# Changes to an antibody Fv against biotin carboxyl carrier protein

The target was the biotin carboxyl carrier protein of acetyl-CoA carboxylase, or possibly one domain of it. Its site spanned strands and loops, mixing exposed hydrophobic side chains with charged ones.

Target sequence: MAEIQSPLPGVFYRRPSPDKDPFVRDGDPVETGQVIGLIEVMKQFSEVQADTAGTLRAFEVEDGDMVNPGDVIAVVTES

Starting Fv: VH: QVQLVQSGAEVKKPGASVKVSCKAFGYNFINFVIHWVRQAPGQGLEWVGWIDLDDGETNYAQKFQGRVTMTRDTSISTAYMELSRLRSDDTAVYYCARGVRLIQAFNIWGQGTMVTVSS VL: DIQMTQSPSSVSASVGDRVTIACRASESGDIILNWYQQRPGKAPQLLIYAISTRRSGVPSRFSGSGSGTDFTLTINSLQPEDFATYYCQQHDEDLATFGGGTKLEIK

This is the structural model for those sequences.
Amino acid sequence: MAEIQSPLPGVFYRRPSPDKDPFVRDGDPVETGQVIGLIEVMKQFSEVQADTAGTLRAFEVEDGDMVNPGDVIAVVTES
Amino acid sequence: QVQLVQSGAEVKKPGASVKVSCKAFGYNFINFVIHWVRQAPGQGLEWVGWIDLDDGETNYAQKFQGRVTMTRDTSISTAYMELSRLRSDDTAVYYCARGVRLIQAFNIWGQGTMVTVSS
Amino acid sequence: DIQMTQSPSSVSASVGDRVTIACRASESGDIILNWYQQRPGKAPQLLIYAISTRRSGVPSRFSGSGSGTDFTLTINSLQPEDFATYYCQQHDEDLATFGGGTKLEIK
Repeated sequence: MAEIQSPLPGVFYRRPSPDKDPFVRDGDPVETGQVIGLIEVMKQFSEVQADTAGTLRAFEVEDGDMVNPGDVIAVVTES
Repeated sequence: QVQLVQSGAEVKKPGASVKVSCKAFGYNFINFVIHWVRQAPGQGLEWVGWIDLDDGETNYAQKFQGRVTMTRDTSISTAYMELSRLRSDDTAVYYCARGVRLIQAFNIWGQGTMVTVSS
Repeated sequence: DIQMTQSPSSVSASVGDRVTIACRASESGDIILNWYQQRPGKAPQLLIYAISTRRSGVPSRFSGSGSGTDFTLTINSLQPEDFATYYCQQHDEDLATFGGGTKLEIK
């Protein structure tokens, strides 16, 4: 089990825009470098990428949650 | 804990003004928007406007243009709504709610402030 | 401005029933629609956002759907704690609008 941690402080989102599907859903496969979320810092958006490959088991945060650097965003079962 | 705490109930006469406060706890205040929503007794929700807590930009529902002013004081994590030239149909509970920019939803609500306008 | 027409205005149902609440926008477009639950004497609570995404902690018996101008909230297997008024809400870049509300009464 690997943890994907926030690289930045800000507001977390699972989707690229309100009218689009989440980047990845719980239970989906993920690859290293795959975008899994966004962090908004002062109205600017930064991508959060998976740093390992496997199955995204669960997100620990939801759209609109505040995160700090090092906070666990998601848990991956490594492949 | 993340919460919004509003000022207490107000009783006003027609023609007066009211200023309701909304203090944020447990999160970085300037990362969000504050919306104001009112609800007259027995009625539905009515959106009043929003204020962006970072730069102070505001947008108001057309119905309230010229009568409402929304401000904030970032040093005490507090937003304000002032409504002037009150009339009896302004009697309502006034809520503040935290708006999340990307999802455009109000995910944290204050407890509400009853404003009663009567002669 | 976009107007939201919500129906029915009230509904009575029994525990275990399926209830569907509709919300219609006056204009077509990329509508971002949210649903709120308000229990008597309480502030509203966000229930569903982005049409169909349940807020954390919201039971799976609640679901949202829709596209274009027509949106629905469905409650499967109604529970006693679901007695409340439900509001849809849309937000464009500058403005937000609520539907008129649906009061759900449990028989």

Numbering ran sequentially along each chain. Initially, heavy CDR-H1 lay against target Val11, Met42 and Met66, CDR-H2 paired with target Lys43, and CDR-H3 covered target Tyr13. The light chain reached target Arg15, Pro18, Glu62 and Asp63.

All structures, and all gains, losses and neutral effects, were computational estimates rather than measurements. Each candidate was built on and compared with the reference, the best design up to that point.

## Candidate 1

Leucine went in place of light Arg54 and aspartate in place of light Glu93, neither original having a steady target contact. The pair was predicted to be neutral and was not kept. The new side chains also made no lasting contact, which probably explained the result.

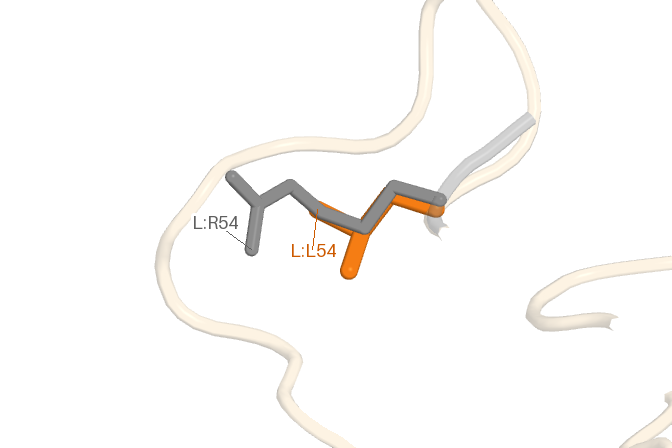
Leucine (orange) in place of light Arg54 (gray), with no target residue (blue in other close-ups) near enough to draw. Each close-up shows one of several predicted models, with close polar atoms joined by dashes; only those that persist from model to model count as bonds in the text.

## Candidate 2

This candidate had leucine in place of heavy Ile103, which touched target Tyr13 and Asp63, and isoleucine in place of heavy Phe106, which had no steady partner. Predicted affinity increased, and both changes entered the reference. Heavy Leu103 kept the same partners, heavy Ile106 stayed unengaged, and heavy Arg98 gained a salt bridge to target Asp65. The loop may have settled differently, but neither change could be credited alone.

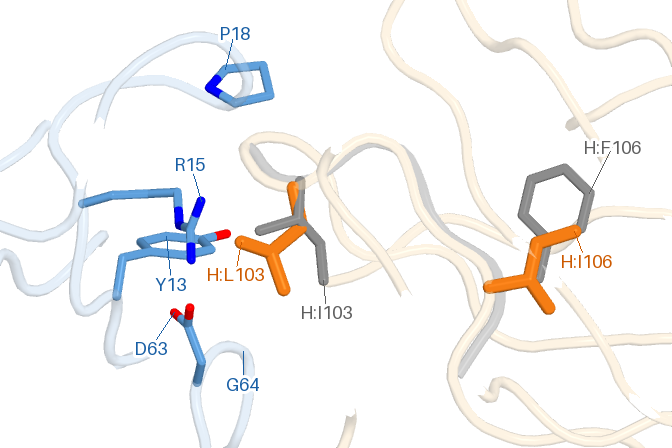
Leucine in place of heavy Ile103 and isoleucine in place of heavy Phe106, with target Tyr13 and Asp63.

## Candidate 3

Tyrosine was tried in place of heavy Phe32, which rested on target Val11 and Met66. The change was predicted to be severely damaging and was dropped. No reliable binding pose emerged, perhaps because the added hydroxyl suited this hydrophobic patch poorly.

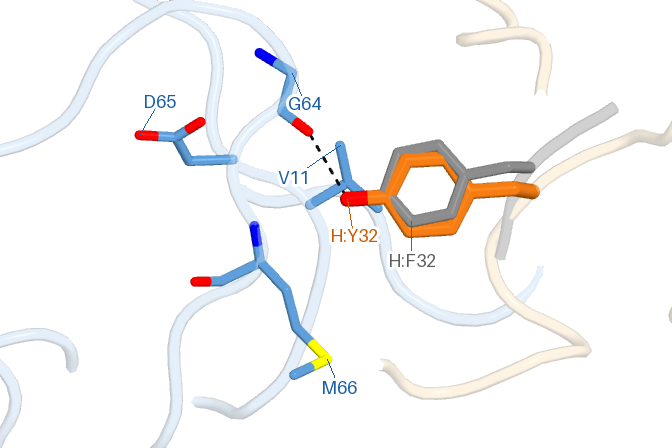
Tyrosine in place of heavy Phe32, near target Val11 and Met66.

## Candidate 4

Lysine in place of heavy Phe32, the partner of target Val11 and Met66, came with glycine in place of the noncontacting light Glu93. The candidate was expected to be a far weaker binder and was discarded. Its placement was uncertain. Charge on a nonpolar patch was a plausible cause, though not an isolated one.

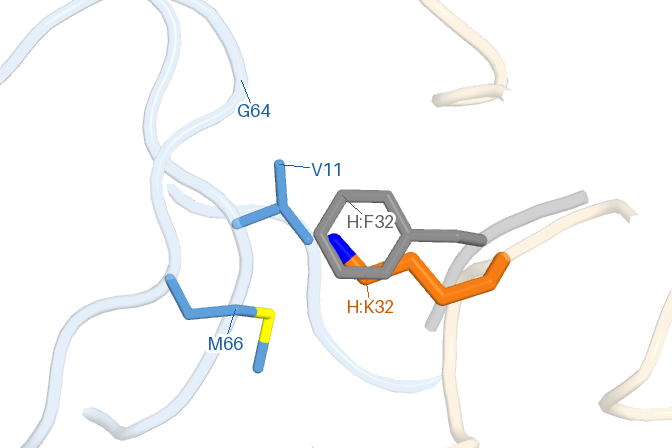
Lysine in place of heavy Phe32, near target Val11 and Met66.

## Candidate 5

Phenylalanine went in place of heavy Asn31, which touched target Val11 and Met66. This was predicted to be advantageous and became the reference. The ring lay against target Pro9, Gly10, Met42 and Met66, while heavy Asp54 also reached that Met42. A broad aromatic face probably covered this nonpolar surface better than a small amide.

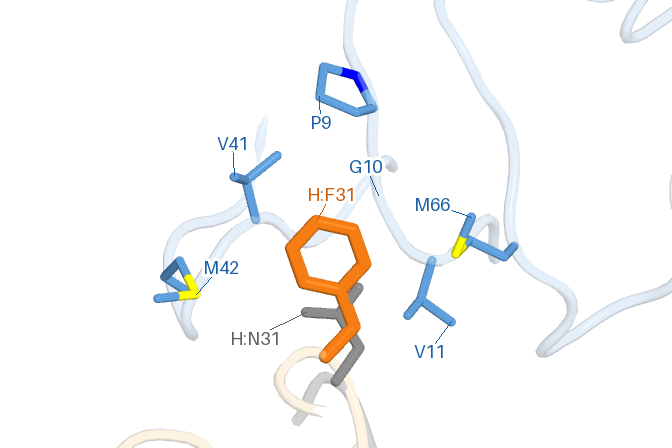
Phenylalanine in place of heavy Asn31, with target Pro9, Gly10, Met42 and Met66.

## Candidate 6

The changes were arginine in place of heavy Leu103, which met target Tyr13 and Asp63, and tyrosine in place of light Ile32, which met target Pro18 and Asp19. Predicted affinity decreased sharply, so the reference stood. Both larger residues might have crowded the interface, but without a trustworthy pose the cause remained open.

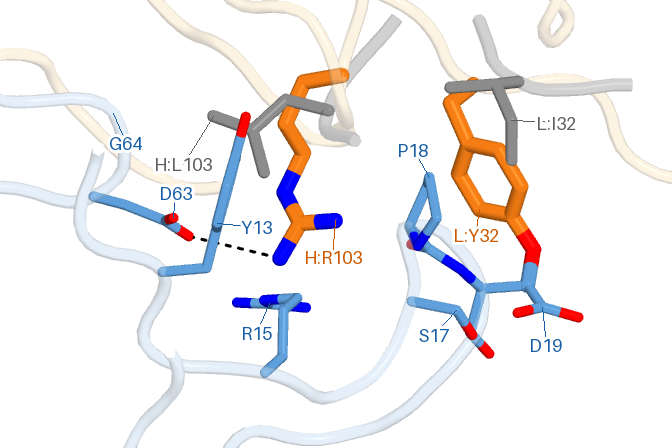
Arginine in place of heavy Leu103 and tyrosine in place of light Ile32, with target Tyr13, Pro18 and Asp63.

## Candidate 7

Isoleucine in place of heavy Asn28, a neighbour of target Met66, accompanied aspartate in place of heavy Phe31, which covered target Pro9, Gly10, Met42 and Met66. Predicted to be strongly deleterious, the pair was dropped. Heavy Ile28 only grazed target Met66, heavy Asp31 only grazed target Met42, and heavy Asp54 lost its contact there. Losing the aromatic cover likely contributed.

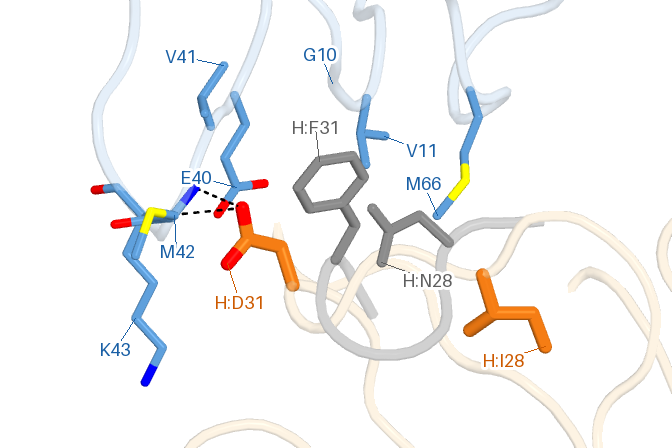
Aspartate in place of heavy Phe31 and isoleucine in place of heavy Asn28, with target Met42 and Met66.

## Candidate 8

Glycine went in place of heavy Phe32, seated on target Val11 and Met66, and methionine in place of heavy Gln104, which brushed target Pro18. A much weaker binder was expected, and neither was kept. Neither new residue held a contact, and heavy Asn28 and Phe31 lost target Met66 and Met42, respectively. The missing ring may have supported its whole loop.

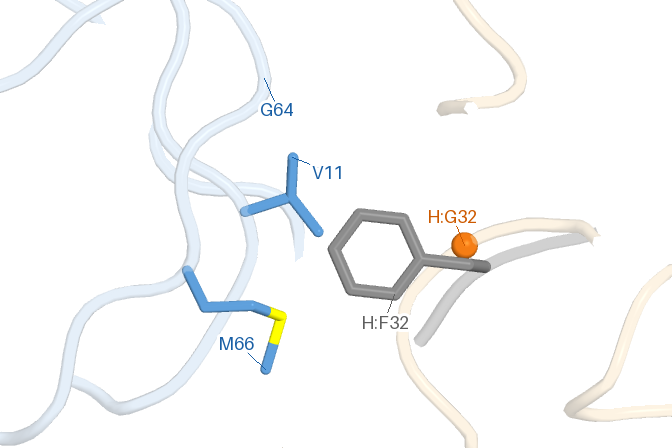
Glycine in place of heavy Phe32, with target Val11 and Met66.

## Candidate 9

Phenylalanine in place of heavy Leu103, which touched target Tyr13 and Asp63, was paired with serine in place of light Thr53, hydrogen-bonded to target Arg15. Predicted affinity decreased, and the reference stayed. Serine preserved the hydrogen bond, and the ring added target Arg15 and Pro18. Heavy Glu57 gained a salt bridge to target Lys43, but heavy Arg98 lost target Asp65 and light Ile32 lost target Asp19.

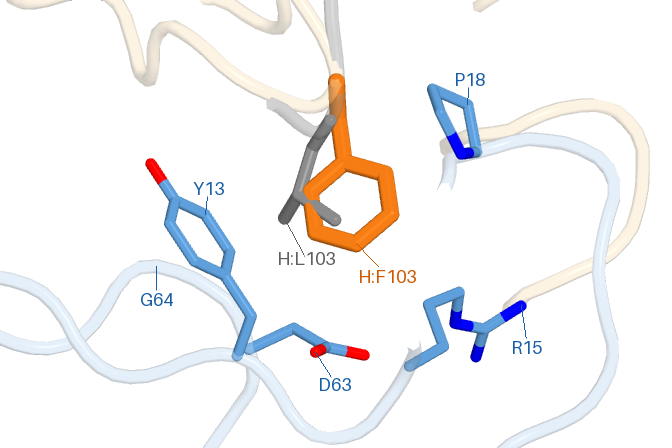
Phenylalanine in place of heavy Leu103, with target Tyr13, Arg15, Pro18 and Asp63.

## Candidate 10

Phenylalanine alone went in place of heavy Leu103, beside target Tyr13 and Asp63. It was predicted to be damaging and was discarded. The contact shifts just described recurred, so they did not require the serine. Although the ring touched more of the target, its bulk may have displaced neighbours.

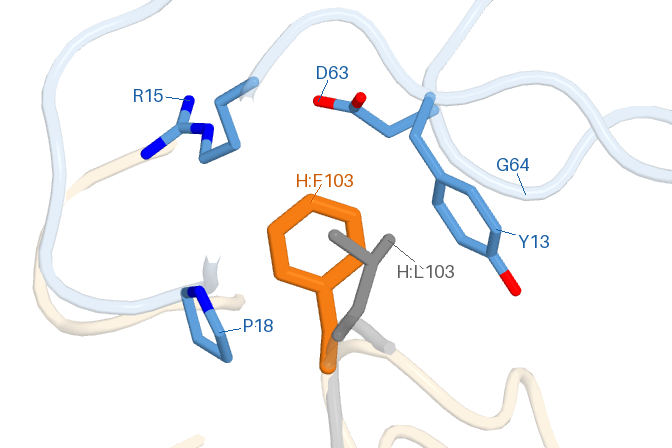
Phenylalanine in place of heavy Leu103, near target Tyr13 and Asp63.

## Candidate 11

Serine was tried in place of heavy Arg101, which formed a salt bridge with target Glu40 and lay against the like-charged target Lys43. The change was predicted to be deleterious and was not kept. Serine made no steady contact, and heavy Phe31 lost target Pro9. Arginine's reach and salt bridge apparently outweighed any repulsion.

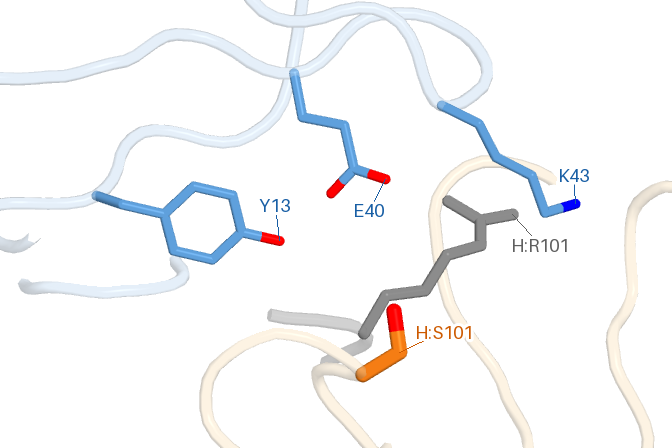
Serine in place of heavy Arg101, with target Tyr13, Glu40 and Lys43.

## Candidate 12

Glycine went in place of heavy Asp54, which leaned on target Met42. This was predicted to be tolerated, without displacing the reference. The methionine contact became marginal while heavy Glu57 paired with target Lys43, possibly compensating.

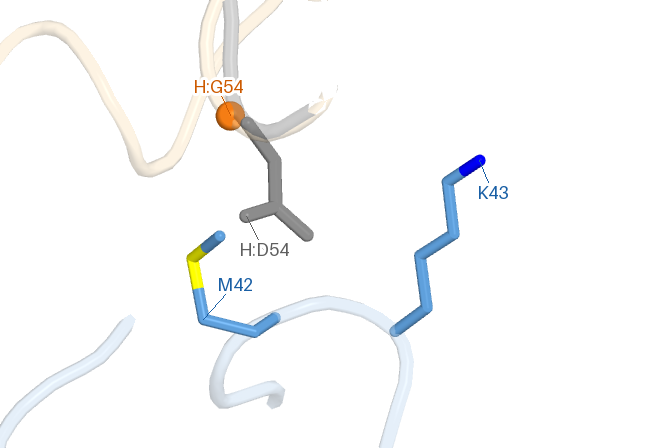
Glycine in place of heavy Asp54, with target Met42 and Lys43.

## Candidate 13

Isoleucine went in place of heavy Leu102, which touched target Tyr13, Pro16, Ser17 and Phe45 and shared a backbone hydrogen bond with that tyrosine. The candidate was expected to be a weaker binder and was set aside. Only packing against the two aromatic residues survived. Branching nearer the backbone may have disturbed the hydrogen bond's geometry.

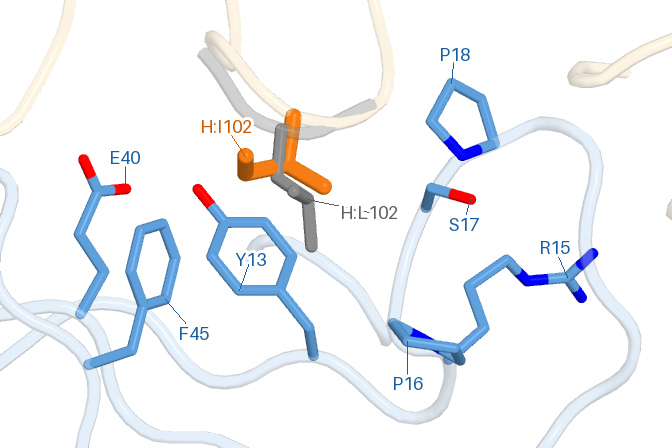
Isoleucine in place of heavy Leu102, with target Tyr13, Pro16, Ser17 and Phe45.

## Candidate 14

Lysine in place of the unengaged light Ile31 came with tyrosine in place of light Ile32, which contacted target Pro18 and Asp19. Predicted affinity decreased, and both were dropped. The lysine reached target Asp19, while the tyrosine kept only target Pro18, which light Ala50 now touched too. These contacts did not explain the decline.

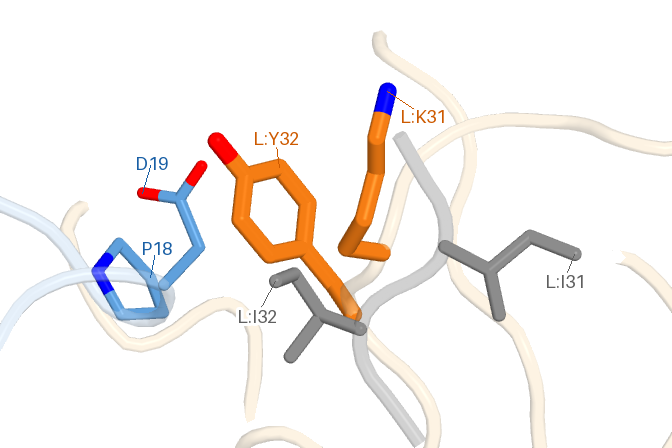
Lysine in place of light Ile31 and tyrosine in place of light Ile32, with target Pro18 and Asp19.

## Candidate 15

Phenylalanine was tried in place of heavy Ala105, which had no steady contact. The change was predicted to be beneficial and joined the reference. The ring met target Asp63, heavy Leu103 reached target Pro18, and heavy Arg101 gained packing against target Glu40 and a backbone hydrogen bond to target Tyr13. Closer seating of CDR-H3 probably outweighed the loss of heavy Arg98's salt bridge.

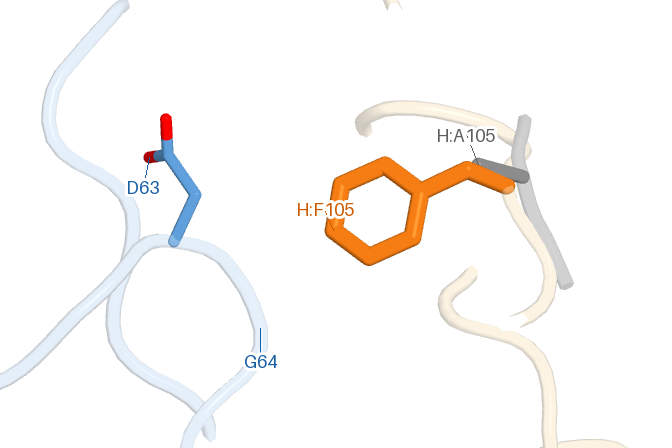
Phenylalanine in place of heavy Ala105, with target Asp63 and Gly64.

## Candidate 16

Asparagine went in place of light Ser56, which touched and hydrogen-bonded to target Glu62. The effect was predicted to be neutral, so serine stayed. Asparagine held the same partner, now through a backbone hydrogen bond, which perhaps made the two equivalent, although heavy Asn28 lost target Met66.

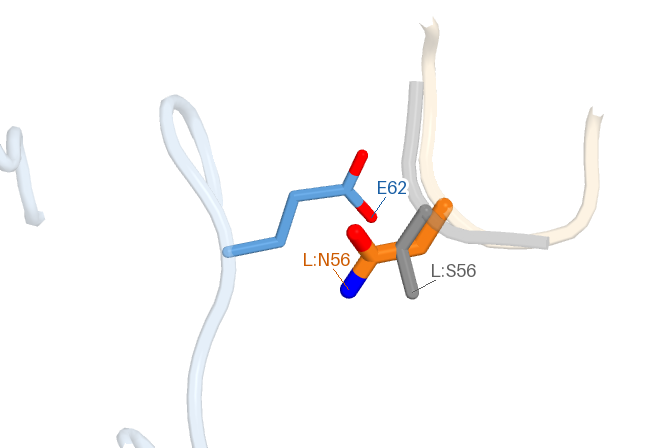
Asparagine in place of light Ser56, beside target Glu62.

## Candidate 17

Arginine was tried in place of heavy Tyr27, which rested against target Met66. Predicted affinity decreased, and tyrosine was retained. Arginine found no steady partner, although heavy Phe31 gained target Val41. A flexible, charged side chain probably suited the methionine less than a ring did.

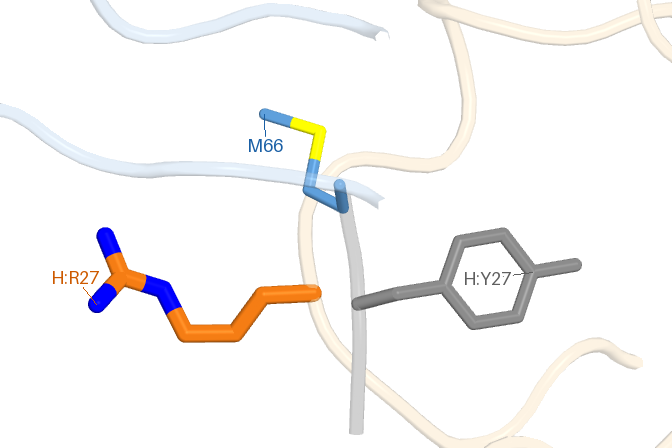
Arginine in place of heavy Tyr27, beside target Met66.

## The final design and what the predictions favored

Candidate 15 was the best overall and was expected to be a far stronger binder than the start. It carried four changes, giving heavy Phe31, Leu103, Phe105 and Ile106, and its interface was modelled with confidence.

Final Fv: VH: QVQLVQSGAEVKKPGASVKVSCKAFGYNFIFFVIHWVRQAPGQGLEWVGWIDLDDGETNYAQKFQGRVTMTRDTSISTAYMELSRLRSDDTAVYYCARGVRLLQFINIWGQGTMVTVSS VL: DIQMTQSPSSVSASVGDRVTIACRASESGDIILNWYQQRPGKAPQLLIYAISTRRSGVPSRFSGSGSGTDFTLTINSLQPEDFATYYCQQHDEDLATFGGGTKLEIK

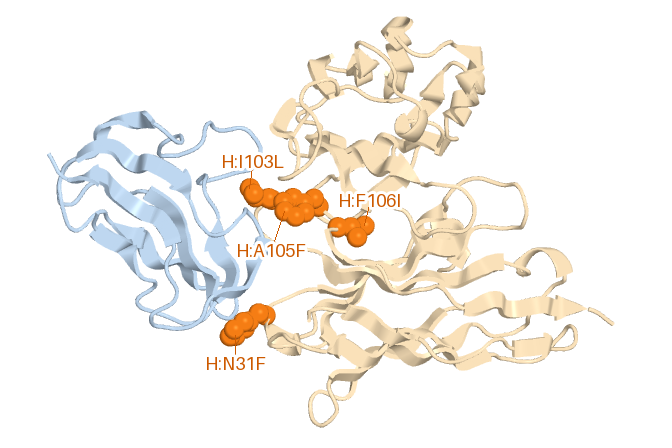
The final complex, with the target pale blue, the binder pale orange and the changed side chains as orange spheres.

The predictions favored aromatic heavy Tyr27, Phe31 and Phe32 around target Met66. In CDR-H3 they favored the long, positive heavy Arg101 at target Glu40, aliphatic heavy Leu102 and Leu103 on target Tyr13, and the ring of heavy Phe105 against target Asp63. Acidic heavy Asp52, Asp55 and Glu57 paired with target Lys43, though they were never varied. Light Tyr49, Thr53 and Ser56 supplied hydrogen bonds to target Asp63, Arg15 and Glu62, respectively.

The predictions argued against trading the CDR-H1 rings for charged or tiny residues, and against even an added hydroxyl on heavy Phe32. They also disfavored serine in place of heavy Arg101, isoleucine in place of heavy Leu102 and extra bulk at heavy Leu103. Tyrosine in place of light Ile32 was suspect too, but was never tested alone.